# Side-chain replacements in a minibinder against an EVE domain-containing protein

This site on an EVE domain-containing protein from Planctomycetota asks a binder to cover nonpolar rings while satisfying the polar groups beside them. Target loops present F13, Y69, P72 and P75, while its strands carry T25 and the opposite charges of D27 and R66.

Target sequence: MATFLLKTEPGTFSYDDLVRDGRCTWDGVTNPAALQAIRSMKKGDEAMIYHTGDEKAVVGLAKVTRAAYEDPARPGLNDRGEPKFAVVDLSPLRAVKSPLTLADIKADKRFTAFALVKQGRLSVMPVPDALAKAIREKTGL

Starting binder: QRSYEQWELELDGVTYYLTRFARGTRWFFIRKSKGRPIVLEISEEAFEALVAIFEANGAKRIRQ

The binder had 64 residues and met the target through its strands and loops. Each step applied one or more replacements to the running best. All structures and binding effects were computed, not measured.

## T19A

The predicted effect of T19A was strongly negative. The threonine had rested against target P72 and hydrogen-bonded to its backbone, and the variant could not be placed reliably. Alanine lacks both the hydroxyl and the branch, so either loss may have mattered.

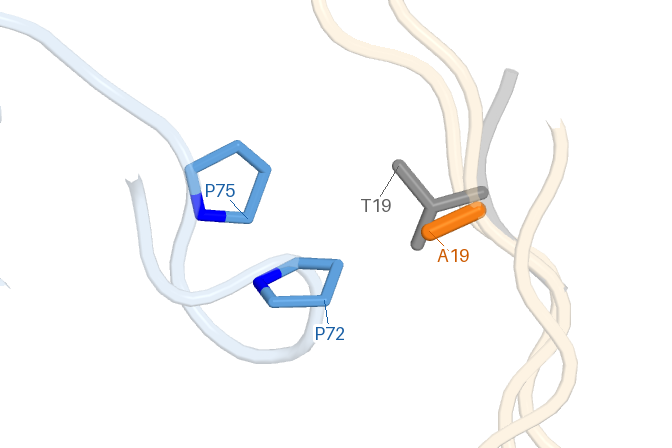
T19A overlaid on the earlier pose near target P72 and P75, with the old side chain gray, the new one orange and target residues blue. Each close-up shows one of several predicted models, with close polar atoms joined by dashes; the discussion ignores those that don't recur across predictions.

## Y17A/I30Y/R36D

Y17A/I30Y/R36D was predicted to diminish binding greatly. Binder Y17 and I30 had touched target A73 and P72, respectively, while binder R36 lay against target F13, C24 and W26 and paired with D27. No dependable complex emerged. Aspartate might repel target D27, but its share of the loss was not isolated.

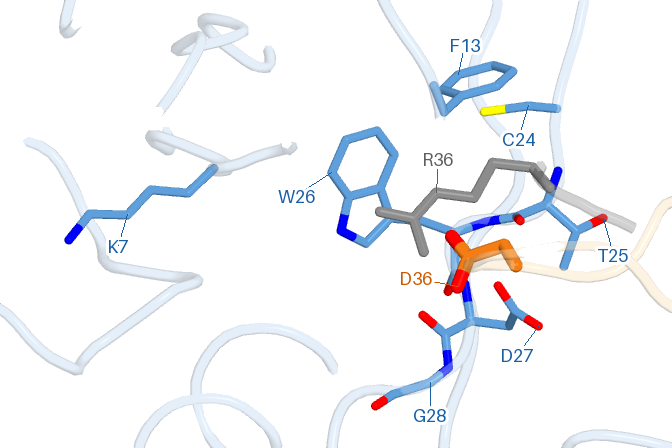
R36D overlaid on the earlier pose near target F13, C24, W26 and D27.

## V39L

With V39L, the design was less likely to bind, by the model. Valine had contacted target T25 and P72, with a backbone hydrogen bond to target R23. The variant's placement was uncertain; leucine, though also nonpolar, may be the wrong shape for this space.

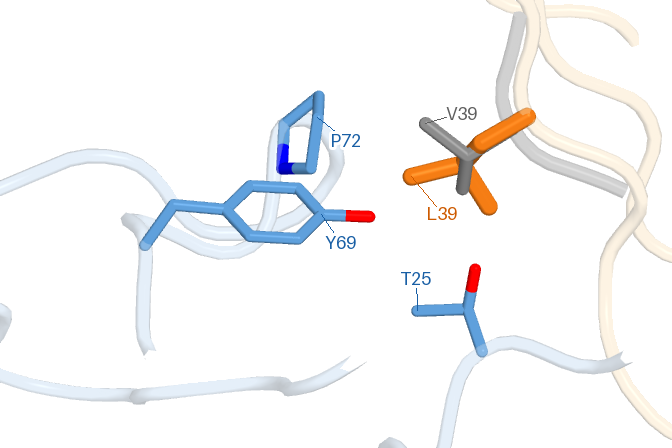
V39L with target T25, Y69 and P72.

## F21L/P37S/I38F

F21L/P37S/I38F was predicted to boost binding and became the running best. Proline had only leaned on target D27, whereas serine, which has a backbone NH and a hydroxyl, hydrogen-bonded to D27 and the target T25 backbone. Binder F38 gained contact with target R23, and binder L21 kept target P75 but lost E70. Binder R36 lost its salt bridge. The new hydrogen bonds plausibly helped, although no replacement was tested alone.

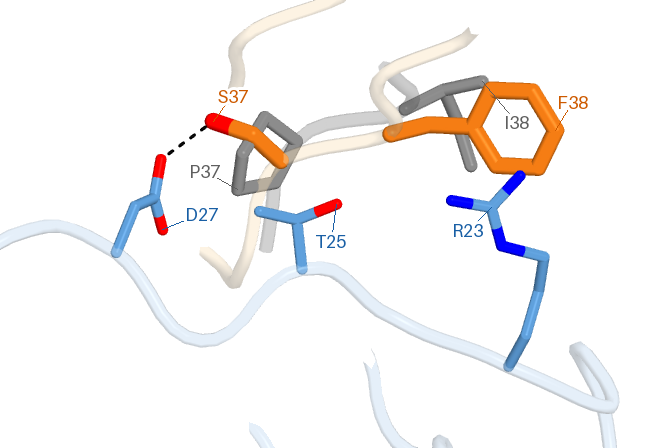
P37S and I38F with target R23, T25 and D27.

## V39T

The V39T variant was predicted to bind more weakly. Threonine kept valine's contacts with target T25 and P72 and added a hydrogen bond to T25, but lost target Y69. That bond may not have repaid the cost of removing a hydroxyl from water.

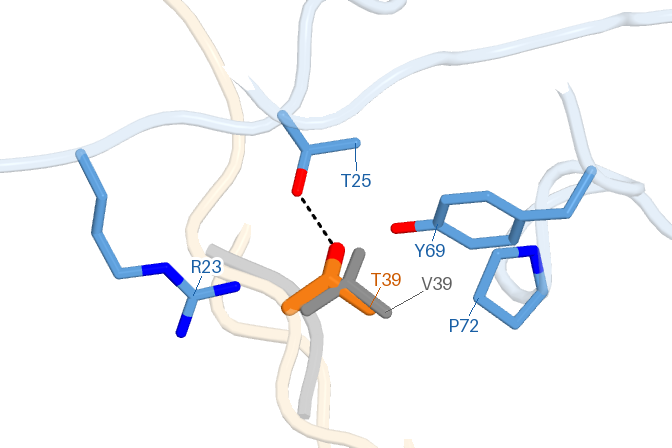
V39T with target R23, T25, Y69 and P72.

## Y4F/K32F/V39F

Y4F/K32F/V39F made binding far less likely, by the model. Binder Y4 had touched target P75, binder K32 had paired with target D27, and binder V39 had sat among target T25, Y69 and P72. The variant found no reliable position. Crowding at 39 and the lost charge were both possible causes.

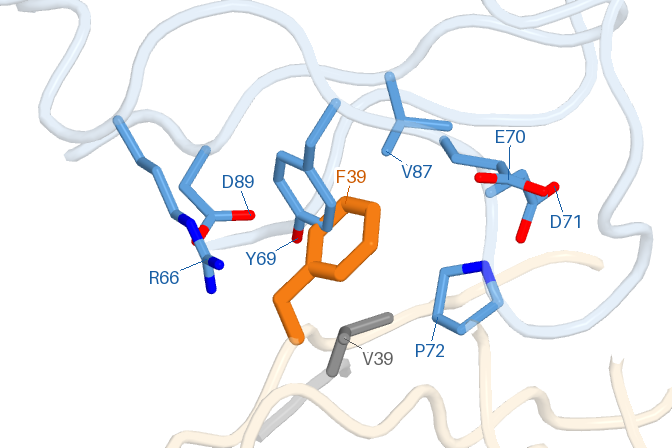
V39F overlaid on the earlier pose near target R66, Y69 and P72.

## S3D

S3D had a positive predicted effect and was carried forward. Neither serine nor aspartate at this loop position touched the target consistently, so the contacts did not explain the gain.

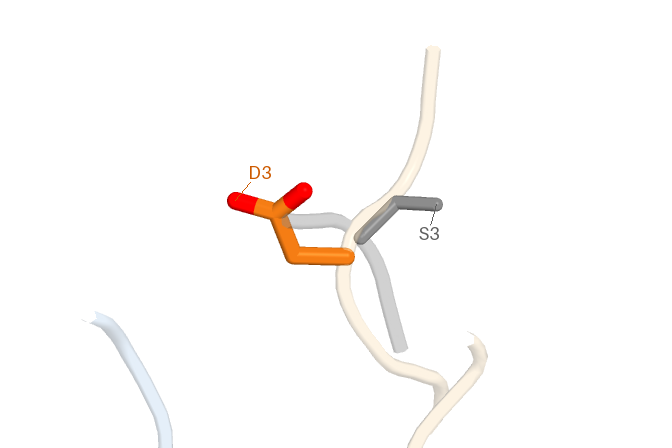
S3D, with no target residue near enough to draw.

## I30V

The I30V variant was predicted to bind more tightly and became the running best. Valine, one carbon smaller, kept this strand position against target P72. Binder R36 regained its salt bridge with target D27, while binder S37, F38 and V39 lost contacts with target T25, R23 and Y69, respectively. The smaller side chain may have let the sheet settle more comfortably.

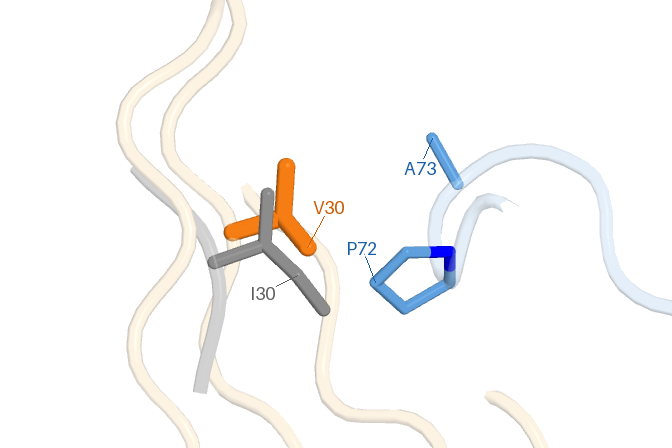
I30V with target P72 and A73.

## A22R/K32N/V39T

For A22R/K32N/V39T, the predicted effect was strongly negative. Binder A22 had made no lasting contact, and binder K32 had only grazed target D27 and A73. The variant could not be positioned with confidence. V39T, already unfavorable alone, was a plausible contributor.

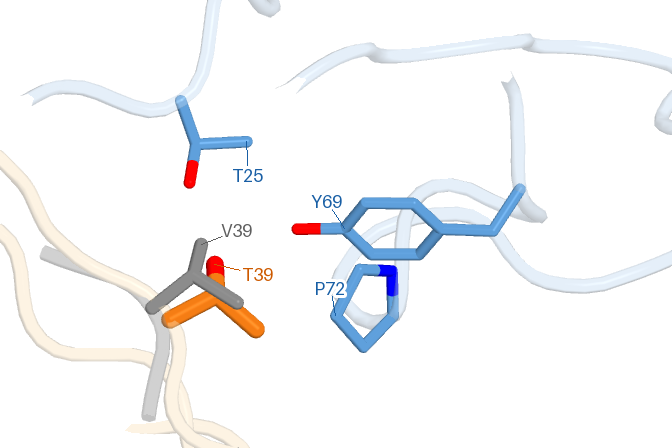
V39T overlaid on the earlier pose near target T25, Y69 and P72.

## T19I/F28Y/K32R

T19I/F28Y/K32R was predicted to diminish binding sharply. Binder I19 and Y28 still touched target P72, but the former lost the hydrogen bond to it and the latter lost target Y69. Binder Q6 also lost its bond to target P72. New salt bridges, from binder R32 and R23 to target D27 and E70, apparently could not compensate.

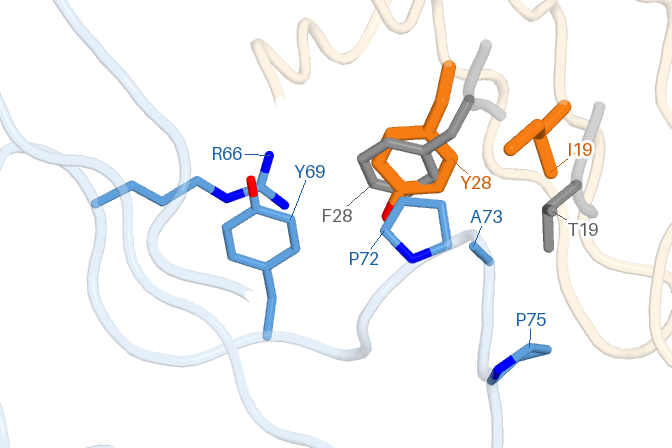
F28Y and T19I with target Y69, P72, A73 and P75.

## Y4W/F28M/V30W

The Y4W/F28M/V30W variant was predicted to bind much more weakly. Each position kept its nonpolar contacts, and binder W30 also reached target A73. However, binder Q6 and T19 lost their hydrogen bonds to the target P72 backbone, suggesting that added bulk displaced these partners.

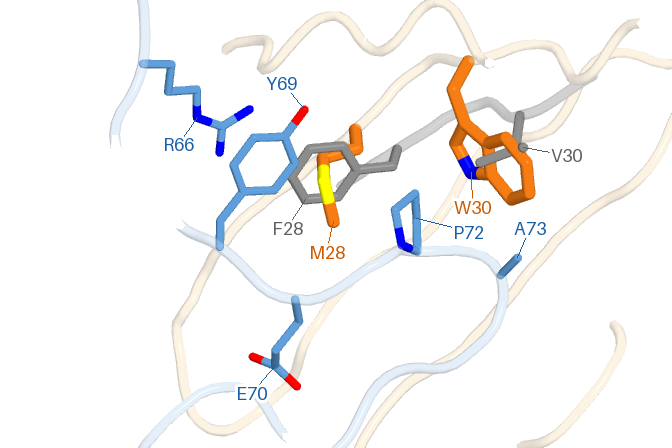
F28M and V30W with target Y69, P72 and A73.

## V39T

Tried alone on the updated running best, V39T made binding far less likely, by the model. Threonine again hydrogen-bonded to target T25 and this time gained target Y69, while binder R36 lost its salt bridge. Because the replacement fared badly with or without the Y69 contact, polarity seemed the likelier problem.

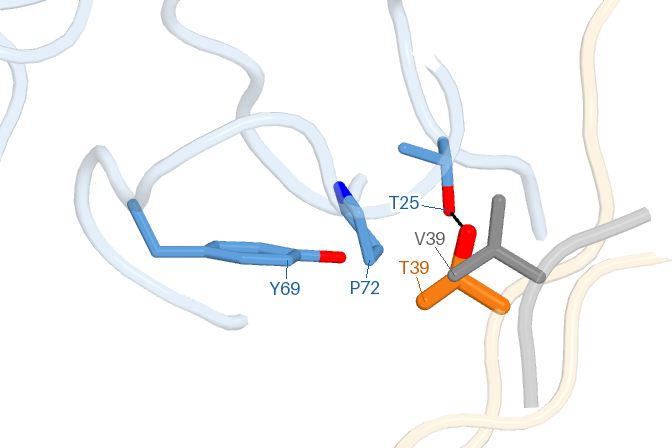
V39T with target T25, Y69 and P72.

## R36L

R36L left predicted binding essentially unchanged and was not kept. Leucine preserved the contacts with target F13, C24 and W26 but gave up arginine's hydrogen bonds to target T8 and D27 and its salt bridge. This loop position therefore appeared to contribute mainly through nonpolar contact.

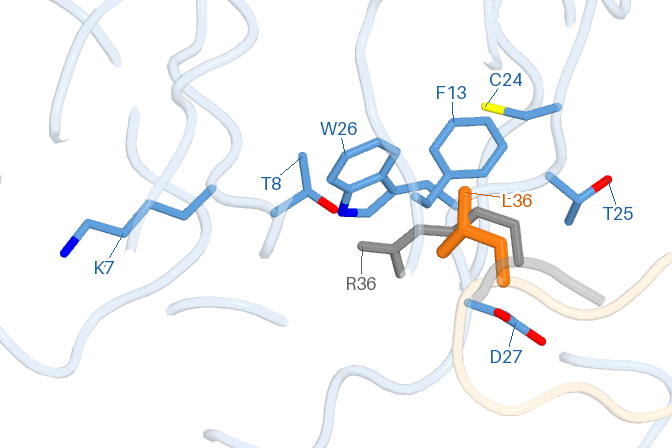
R36L with target T8, F13, C24, W26 and D27.

## L21K

L21K had a large negative predicted effect. Leucine had lain against target E70, but lysine, despite its complementary charge, made no stable target contact. Binder F28 also lost target Y69, and binder R36 its salt bridge. The lysine may have preferred water to this surface.

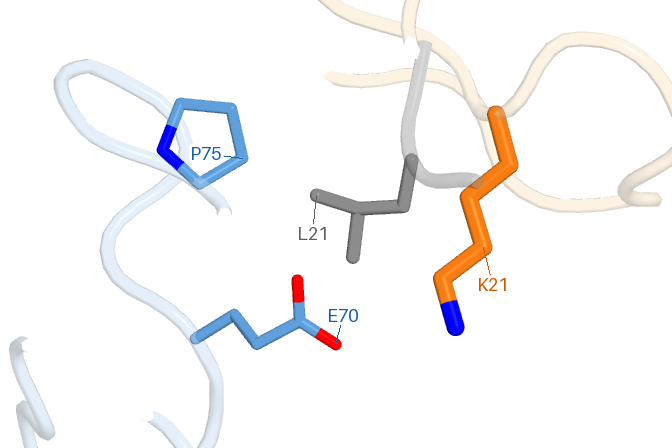
L21K with target E70 and P75.

## E55K

E55K was predicted to boost binding and joined the running best. This helix position had no persistent target contact before or after. The contacts offered no explanation, though the charge reversal could have acted at long range or on the binder's fold.

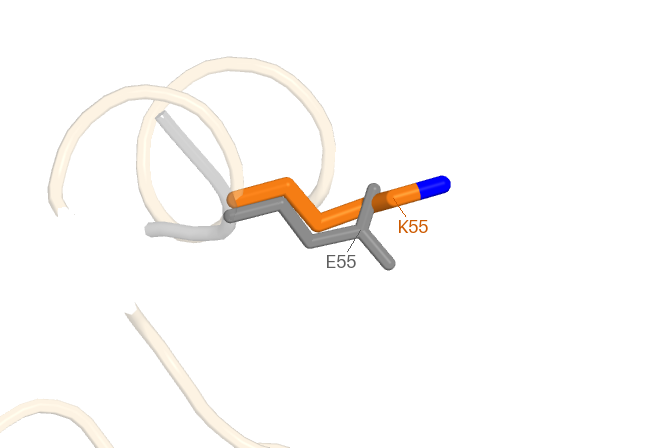
E55K, with no target residue near enough to draw.

## E41H

With E41H, the design was predicted to bind more weakly. Glutamate had formed a salt bridge with target R66, which histidine only brushed, and binder Y4 lost target G76. A mostly neutral histidine was probably a poor substitute for the negative charge.

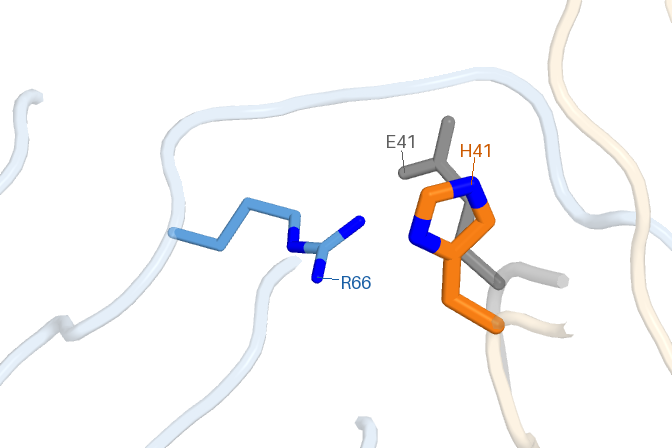
E41H with target R66.

## R26V

R26V was predicted to diminish binding greatly. The binder's arginine had sat near target R66, an apparent repulsion, yet valine made no lasting contact and the binder adopted a different pose. The arginine may have supported the original arrangement in a way the contacts did not reveal.

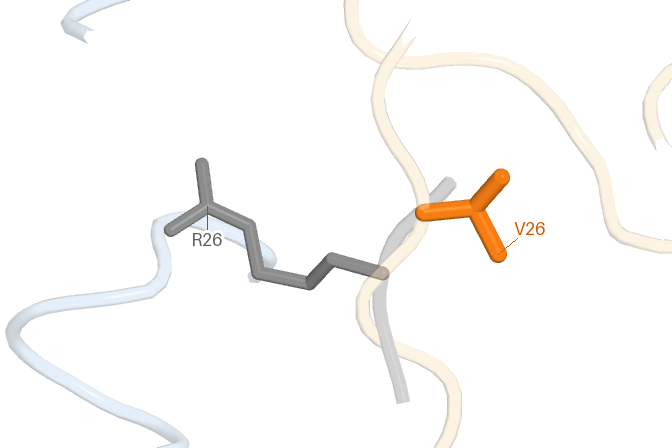
R26V, with the old binder overlaid on the new pose and no target residue near enough to draw.

## G35S

The predicted effect of G35S was about neutral, and glycine stayed. Glycine had only skimmed target T12, F13 and D27, whereas serine contacted T12 and hydrogen-bonded to its backbone. Binder K32 lost its salt bridge with target D27, perhaps cancelling that gain.

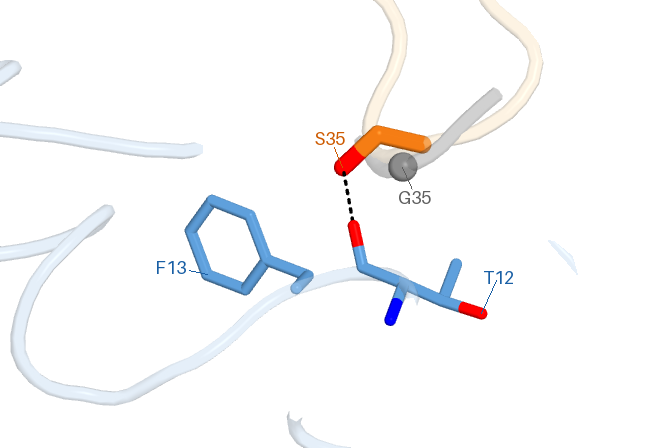
G35S with target T12 and F13.

## F28S

The F28S variant was far less likely to bind, by the model. Phenylalanine had spanned target Y69 and P72, while serine reached only P72, and binder Q6 lost target P75. A small polar side chain probably left these rings poorly covered.

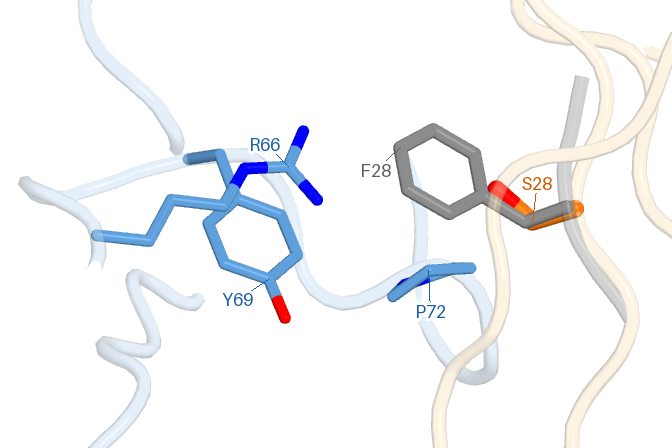
F28S with target R66, Y69 and P72.

## S3D/F21L/I30V/P37S/I38F/E55K

The best design overall carried these six replacements. It was predicted to bind much more tightly than the start, and its interface was modelled with confidence.

Final binder: QRDYEQWELELDGVTYYLTRLARGTRWFFVRKSKGRSFVLEISEEAFEALVAIFKANGAKRIRQ

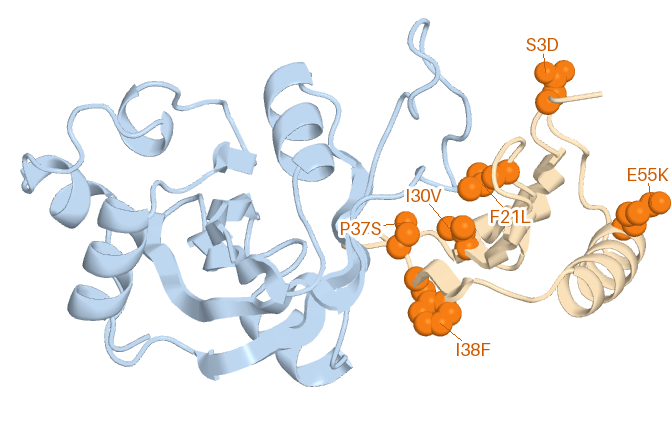
The final complex, with the target pale blue, the binder pale orange and side chains that differ from the start as orange spheres.

The predictions favored a closely fitted nonpolar surface over target Y69 and P72: phenylalanine at binder position 28 and compact valines at 30 and 39. Beside it, binder Q6 and T19 supplied hydrogen bonds to the target loop's backbone, and leucine suited binder position 21 far better than lysine.

On the target's strands, the predictions favored an acidic side chain at binder position 41, facing target R66. Binder position 36 accepted either arginine or leucine against target F13, C24 and W26. Binder S37 and K32 gave target D27 polar partners, although neither contribution was isolated.

The changes to avoid, by the model, were a larger or polar residue at binder position 39, small substitutes for binder T19 or F28, valine in place of binder R26, and combinations that added bulk around target P72. An extra hydrogen bond or salt bridge did not by itself ensure better predicted binding.